The target is the bacterial ribonuclease VapC.

Target sequence: MSGRAFVDTNVLVYAHDRGAGEKNARARELVARLWRERTGVVSTQVLQELYVNVRRKASAPVSAPEARALVEDYLAWPLVVNDGATILQAVAIEERFGLSFWDALVVASAQEAGVEILWSEDLNDGQAYGSVVVRNPFRD

Starting minibinder sequence: QRFADDPEARRYAEALLRRAERRYEEYGDDDDVVFEAIVRIRAYLDDPDADGFRELIDRYFDYLFLQ

The two are predicted to dock like this:
Amino acid sequence: MSGRAFVDTNVLVYAHDRGAGEKNARARELVARLWRERTGVVSTQVLQELYVNVRRKASAPVSAPEARALVEDYLAWPLVVNDGATILQAVAIEERFGLSFWDALVVASAQEAGVEILWSEDLNDGQAYGSVVVRNPFRD
Amino acid sequence: QRFADDPEARRYAEALLRRAERRYEEYGDDDDVVFEAIVRIRAYLDDPDADGFRELIDRYFDYLFLQ
């Protein structure tokens, strides 16, 4: 239970976007630590978005074969499968906290995984969603 | 200790092996570190233990992951 952390998509994209400067360096450090400690968790949404964004939206995009390899690598992590129950939990989180649906789905997945930390740039640093606390790896 | 039934460690070692094998296919014997990694990761997968897993991560993860 303690020590595990859920990782939002953009953190992984920065970790593999060599054109992202300091965000690349900071994301790489975090992700390497999560690999070393075996504490990282992702979801089907995160991996789907990673595949698309590292190819299309990264400052230095990777090839489709490399993007596939990244997805294969992160499948070693515990995986939250976003099913109907996860979707309905995200709807409730959207209603309660006023998040966008896609951000609410990230939060729902982190709660389902039972993590203490959700690493995200887009959500408010320090915000709690139940026992899950958001941390922004690009802040002090 | 009771490391033989750690499916997470196995999955992580298998991910490292895939990365090493992909690079070996690209470069062959030109990269001694990649060849060594393949040999050691396969040996670990045949007989896993906690010290072996930590050694794989400490020695090969940054090289294989950061490239």

All structures and outcomes described here are model predictions, and none has been measured in an experiment.

## Round 1: Positions 8 and 15

With E8W and A15F in the binder's first helix, predicted binding is weaker than for the starting design. Originally, Glu8 only grazes target Arg38 and Pro78, while Ala15 rests against target Trp35. The variant cannot be placed reliably on the target, so its contacts are unknown. The large rings may crowd this face of the helix, and neither is kept.

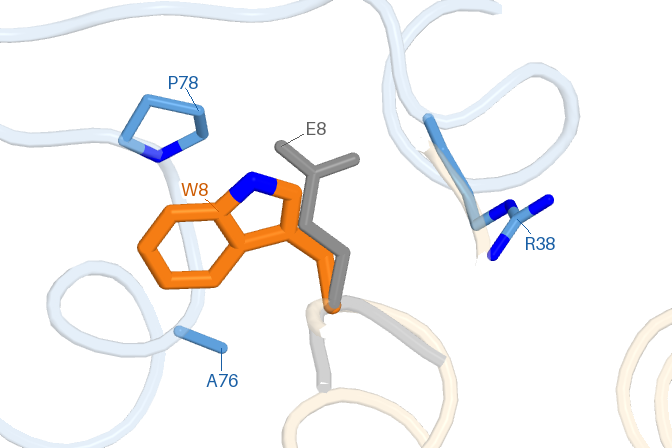
E8W is overlaid on the earlier design's pose, with the old side chain gray, the new one orange, and target Arg38, Ala76 and Pro78 blue. Only one of the repeated predictions is pictured each time, with dashes for its possible hydrogen bonds; the discussion ignores those that don't recur across predictions.

## Round 2: Positions 15, 62 and 65

A15I, D62G and F65Q together reduce predicted binding, so the starting design stays. In the binder's third helix, Phe65 lies against target His16, Trp35 and Tyr74, whereas Asp62 hardly reaches target Ala32. The variant's position is again uncertain. Losing the aromatic ring is a plausible cost, but glycine can also loosen a helix, and isoleucine may be too bulky beside target Trp35.

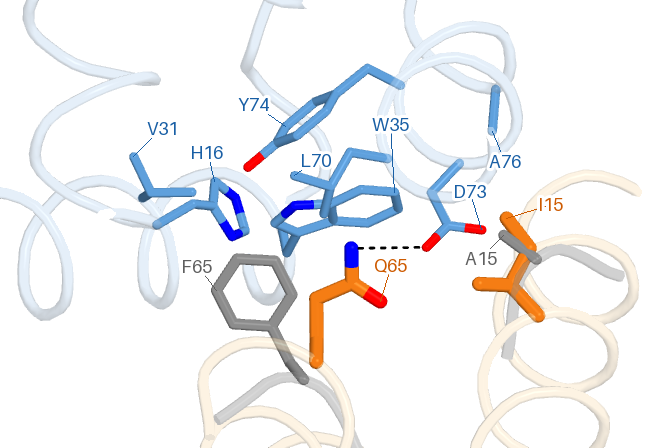
F65Q and A15I are shown with target His16, Trp35, Asp73 and Tyr74.

## Round 3: Position 57

I57F alone improves predicted binding and is carried forward. In the third helix, Ile57 touches only target Arg36, while phenylalanine also reaches target Trp35. Broader coverage of this patch probably explains the gain, which comes even though some other contacts disappear, including the salt bridge from binder Asp6 to target Arg38.

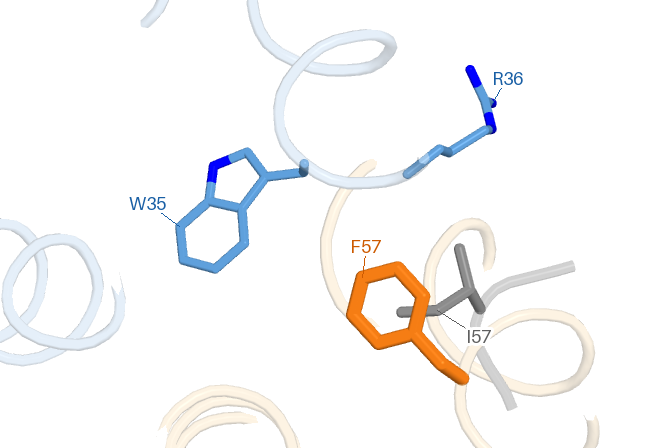
I57F appears beside target Trp35 and Arg36.

## Round 4: Positions 15 and 57

Combining A15V with the reversal F57I gives stronger predicted binding, and this becomes the best design so far. Val15 keeps alanine's contact with target Trp35 and adds target Asp73, while Ile57 gives up Trp35. Binder Asp6 regains its salt bridge, and binder Arg19 forms one with target Glu66. Since the reversal undoes a favorable change, valine is the likelier source of the gain, perhaps by filling a small gap.

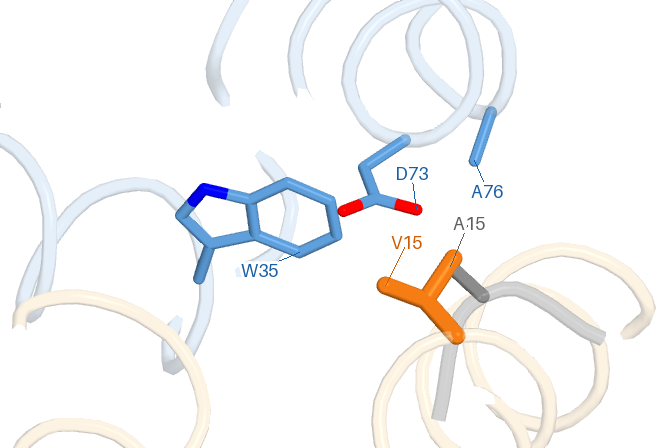
A15V is shown with target Trp35, Asp73 and Ala76.

## Round 5: Position 22

The single change R22L, in the first helix, makes predicted binding much weaker and is dropped. Binder Arg22 only brushes target Ala69 at this stage, and the variant has no dependable placement, so the contacts do not explain the loss. In the starting design Arg22 pairs with target Glu72, which suggests that its positive charge may matter near this acidic stretch.

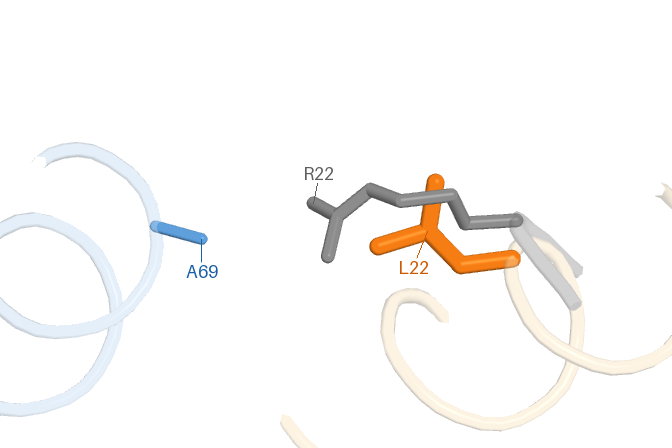
R22L is drawn next to target Ala69.

## Round 6: Positions 54 and 65

A variant carrying R54L and F65M is predicted to bind far worse and is set aside. Binder Phe65 nestles among target His16, Trp35, Leu70, Asp73 and Tyr74, of which methionine retains only Trp35. Leu54 removes a positive charge close to target Arg36, but also loses contact with it. A flexible methionine probably cannot fill the space occupied by a flat ring, although the changes are not tested separately.

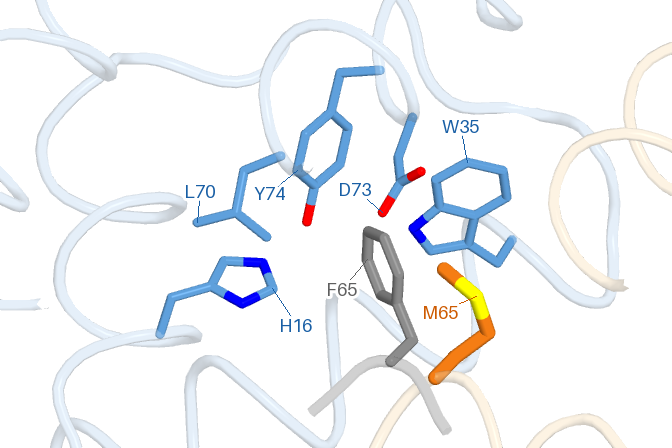
F65M is shown among target His16, Trp35, Leu70, Asp73 and Tyr74.

## Round 7: Positions 12 and 67

Y12A and Q67N reduce predicted binding, and neither is kept. From the first helix, Tyr12 spreads across target Trp35, Arg38, Ala76 and Trp77, whereas alanine reaches only Trp35. The binder's last residue skims target Arg18 and Arg28 as either glutamine or asparagine. The surface lost at position 12 is therefore the more likely cause.

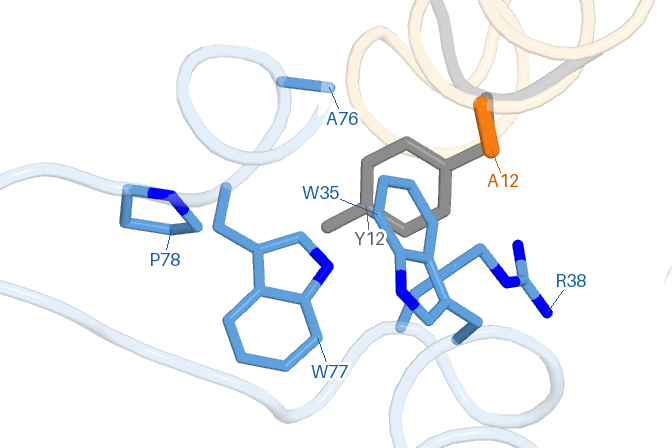
Y12A appears with target Trp35, Arg38, Ala76 and Trp77.

## Round 8: Positions 12 and 65

When Y12A is paired with F65M, predicted binding is greatly reduced, and the pair is discarded. Binder Ala12 again touches only target Trp35. Met65 reaches target Trp35 and Asp73 but misses His16, Leu70 and Tyr74. Removing a ring from each of the contacting helices appears to thin the hydrophobic cover around the target's tryptophan.

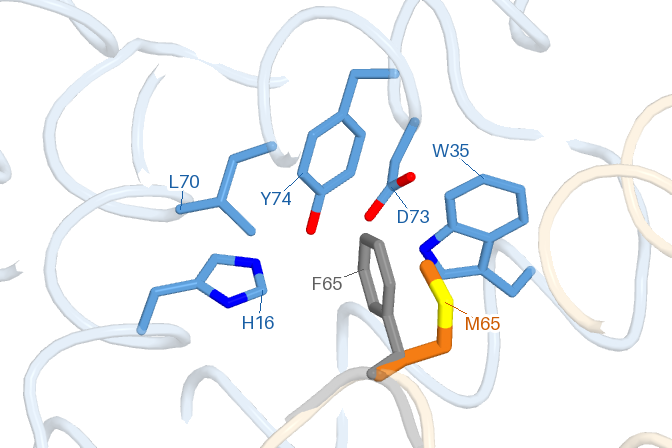
F65M is drawn against target His16, Trp35, Leu70, Asp73 and Tyr74.

## Round 9: Positions 57 and 67

I57F returns alongside Q67D, and predicted binding is weaker, leaving the round 4 design in place. Phe57 again reaches target Trp35 and Arg36, and Asp67 makes a backbone hydrogen bond with target Arg18. Elsewhere, binder Glu8 gains a salt bridge to target Arg38, while binder Ala9 and Phe53 lose contacts. These mixed shifts do not clearly explain the result. A change that helps once need not succeed in a new combination.

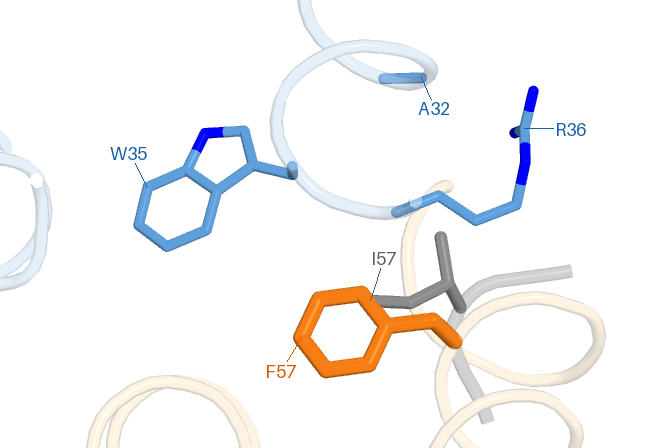
I57F is shown near target Ala32, Trp35 and Arg36.

## Round 10: Positions 18 and 61

With R18K and F61E, the binder is predicted to bind much worse, so both are rejected. Beforehand, binder Arg18 forms a salt bridge with target Asp73, and binder Phe61 covers target Val31, Ala32 and Trp35. No trustworthy arrangement emerges for the variant. Lysine preserves the positive charge, whereas glutamate brings a charge to a nonpolar patch, making F61E the stronger suspect.

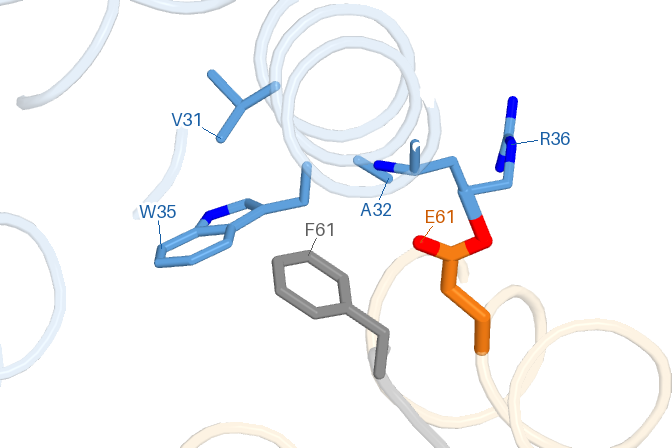
F61E appears with target Val31, Ala32, Trp35 and Arg36.

## Round 11: Positions 6 and 19

D6E and R19N sharply reduce predicted binding and are not retained. Asp6, in the loop before the binder's first helix, pairs with target Arg38, but the longer glutamate finds no lasting partner. Binder Arg19 forms salt bridges with target Glu66 and Asp73, where asparagine offers only a hydrogen bond to Asp73. Both changes remove charge pairing, so either could contribute.

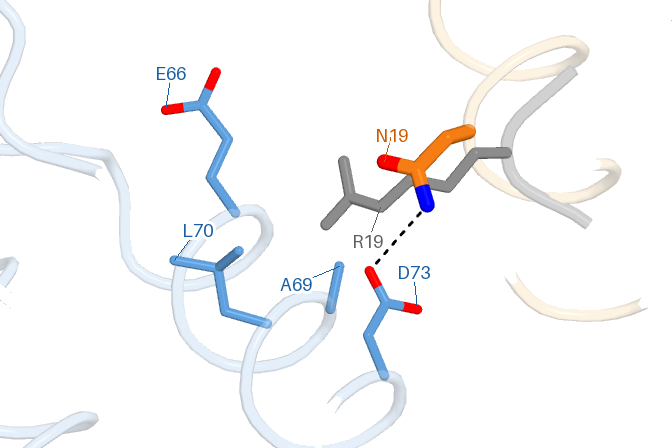
R19N is shown with target Glu66, Ala69, Leu70 and Asp73.

## Round 12: Positions 26 and 66

After E26R and L66F, predicted binding is improved, and both enter the best design so far. Near the end of the third helix, Leu66 contacts only target Arg28, while phenylalanine extends across target Ala15, His16, Arg28 and Val31. This wider footprint is the likely benefit. Binder position 26 has no persistent target contact before or after, though its charge reversal could act at a distance.

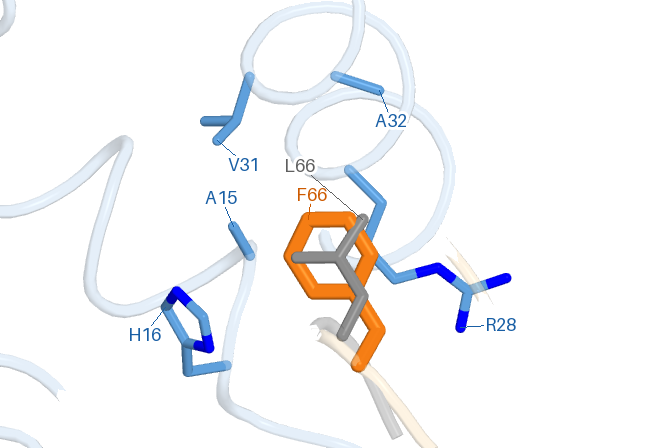
L66F is drawn among target Ala15, His16, Arg28 and Val31.

## Round 13: Positions 12, 57 and 67

The combination of Y12V, I57F and Q67N is predicted to bind better, and all three are carried forward. Val12 holds on to target Trp35 and Arg38 while giving up Ala76 and Trp77, and binder Arg11 now leans on target Ala76. Phe57 adds contact with target Trp35. Asn67 loses a backbone hydrogen bond to target Arg18.

Tyrosine is thus replaceable at position 12 in this setting. Valine may preserve enough of the surface that alanine lacks, or the new ring at position 57 may compensate.

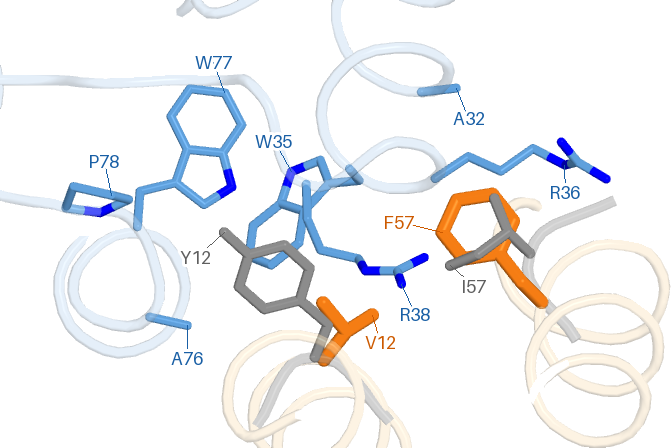
Y12V and I57F are shown with target Trp35, Arg36, Arg38, Ala76 and Trp77.

## Round 14: Positions 65 and 67

F65R with N67S leaves predicted binding far weaker, and the round 13 design stands. Arg65 abandons the ring's site among target His16, Trp35, Asp73 and Tyr74. It instead hydrogen bonds to the backbone of target Arg28, bringing like charges together. Ser67 touches target His16 and Arg18, but binder Phe66 loses part of its footprint. The vacated aromatic site probably outweighs the new contacts.

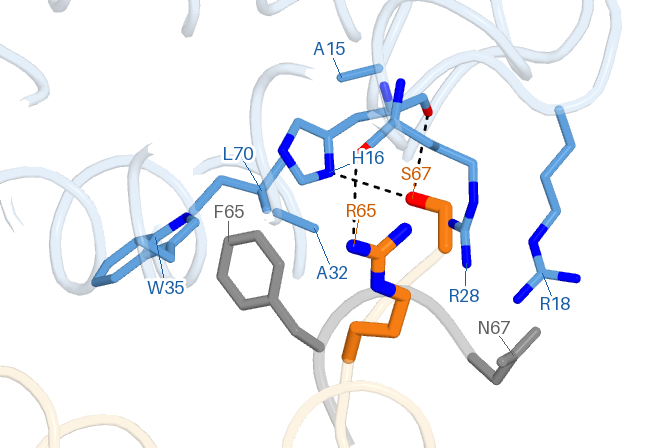
F65R and N67S appear with target His16, Arg18, Arg28 and Trp35.

## Round 15: Positions 6 and 12

With D6E and V12F, predicted binding is greatly reduced, so neither is adopted. Phe12 recovers the contacts that tyrosine made with target Ala76 and Trp77, while Glu6 again loses the salt bridge to target Arg38. That loss is shared with round 11 and points toward D6E, although a cost from the larger ring cannot be excluded.

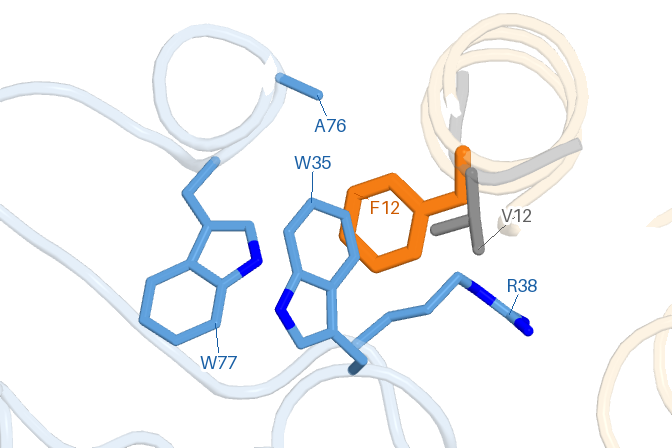
V12F is drawn beside target Trp35, Arg38, Ala76 and Trp77.

## Round 16: Positions 57 and 66

The reversals F57I and F66L give much weaker predicted binding, so both phenylalanines stay. Ile57 keeps target Arg36 but loses Trp35. Leu66 keeps target Arg28 but loses target Ala15 and His16, along with a backbone hydrogen bond to target Arg18. As rounds 3 and 12 suggest, the rings seem to reach surface that smaller branched side chains leave uncovered.

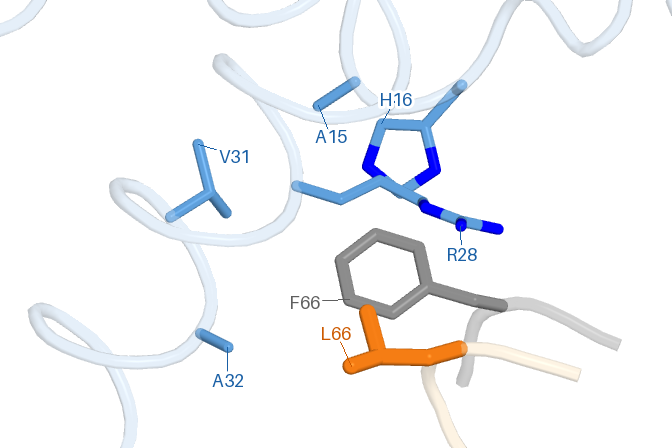
F66L is shown with target Ala15, His16, Arg28 and Val31.

## Round 17: Positions 9 and 65

A design with A9Y and F65W is predicted to bind far worse and is dropped. Ala9, in the first helix, scarcely meets target Arg38, whereas tyrosine lies against it and forms a hydrogen bond. Trp65 retains phenylalanine's partners and adds hydrogen bonds to target His16 and Tyr74. These gains do not explain the outcome. Binder Phe53 does lose contact with target Arg38, so the extra bulk may disturb the surrounding fit.

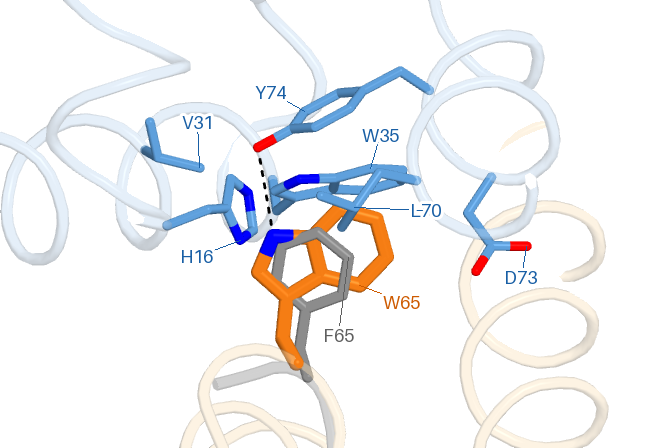
F65W appears among target His16, Trp35, Asp73 and Tyr74.

## Round 18: Positions 6, 54 and 57

Together, D6E, R54L and F57I reduce predicted binding, and the best design so far is unchanged. Glu6 loses the salt bridge to target Arg38, and Ile57 no longer reaches target Trp35. Leu54 replaces a likely repulsion from target Arg36 with close packing. That looks favorable, but any benefit may be masked by the accompanying losses.

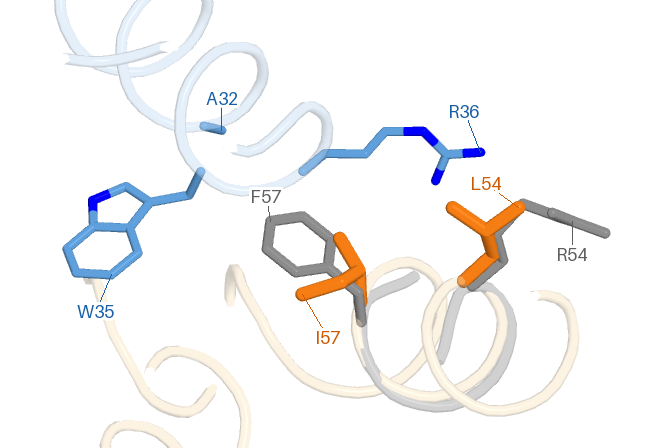
F57I and R54L are drawn near target Ala32, Trp35 and Arg36.

## Round 19: Positions 50 and 54

Pairing A50E with R54L in the third helix makes predicted binding stronger, and both are kept. Ala50 has no stable target partner, whereas glutamate forms a salt bridge with target Arg38. Leu54 again settles against target Arg36, and binder Asp62 regains a salt bridge to target Arg28. Both changes make the helix more negative, which plausibly suits this arginine-rich surface, though their separate contributions are unknown.

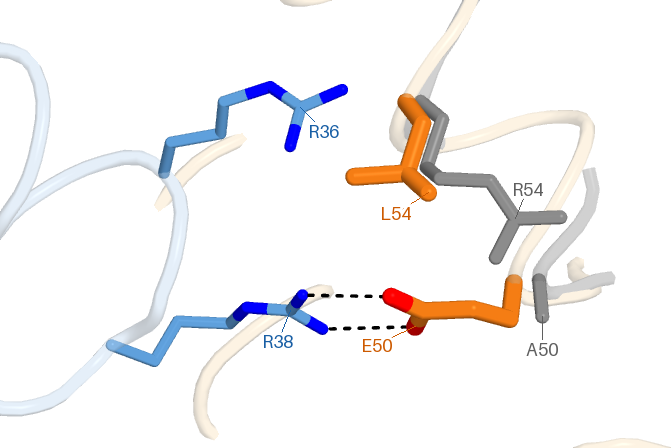
R54L and A50E are shown with target Arg36 and Arg38.

## The final design

The best design overall is the one from round 19: QRFADDPEARRVAEVLLRRAERRYERYGDDDDVVFEAIVRIRAYLDDPDEDGFLELFDRYFDYLFFN

It carries Y12V, A15V, E26R, A50E, R54L, I57F, L66F and Q67N. Its predicted binding is much stronger than that of the starting design, and its interface is modelled with confidence.

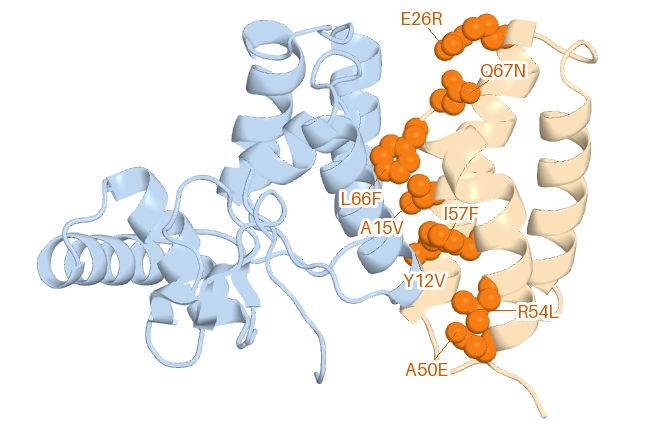
The whole final complex shows the target in pale blue and the binder in pale orange, with side chains that differ from the start as orange spheres.

## What VapC wants from a binder

The predictions favor a hydrophobic cluster around target Trp35 and its neighbors. The binder's third helix supplies phenylalanines at positions 57, 61, 65 and 66, although the benefit at 57 depends on the accompanying changes. Position 65 looks especially selective, since every variant with glutamine, methionine, arginine or tryptophan there is predicted to bind worse, always in company with other changes. On the first helix, compact valines at positions 12 and 15 complete the cluster.

Around this core, the predictions favor complementary charges. Binder Arg18, Arg19 and Arg22 face the acidic stretch of target Glu66, Glu72 and Asp73. Binder Asp6 and Glu50 pair with target Arg38, binder Asp58 with target Arg36, and binder Asp62 with target Arg28. Alongside Glu50, leucine is favored at binder position 54, where arginine sits near a like charge.

The modelled outcomes argue against putting charges into the aromatic cluster or exchanging binder Arg22 for leucine. With less certainty, because the changes come in combinations, they also discourage glutamate at binder position 6, alanine at 12, asparagine at 19, and large rings at 8, 9 or 15. Added bulk seems to improve predicted binding only where the target has room for it.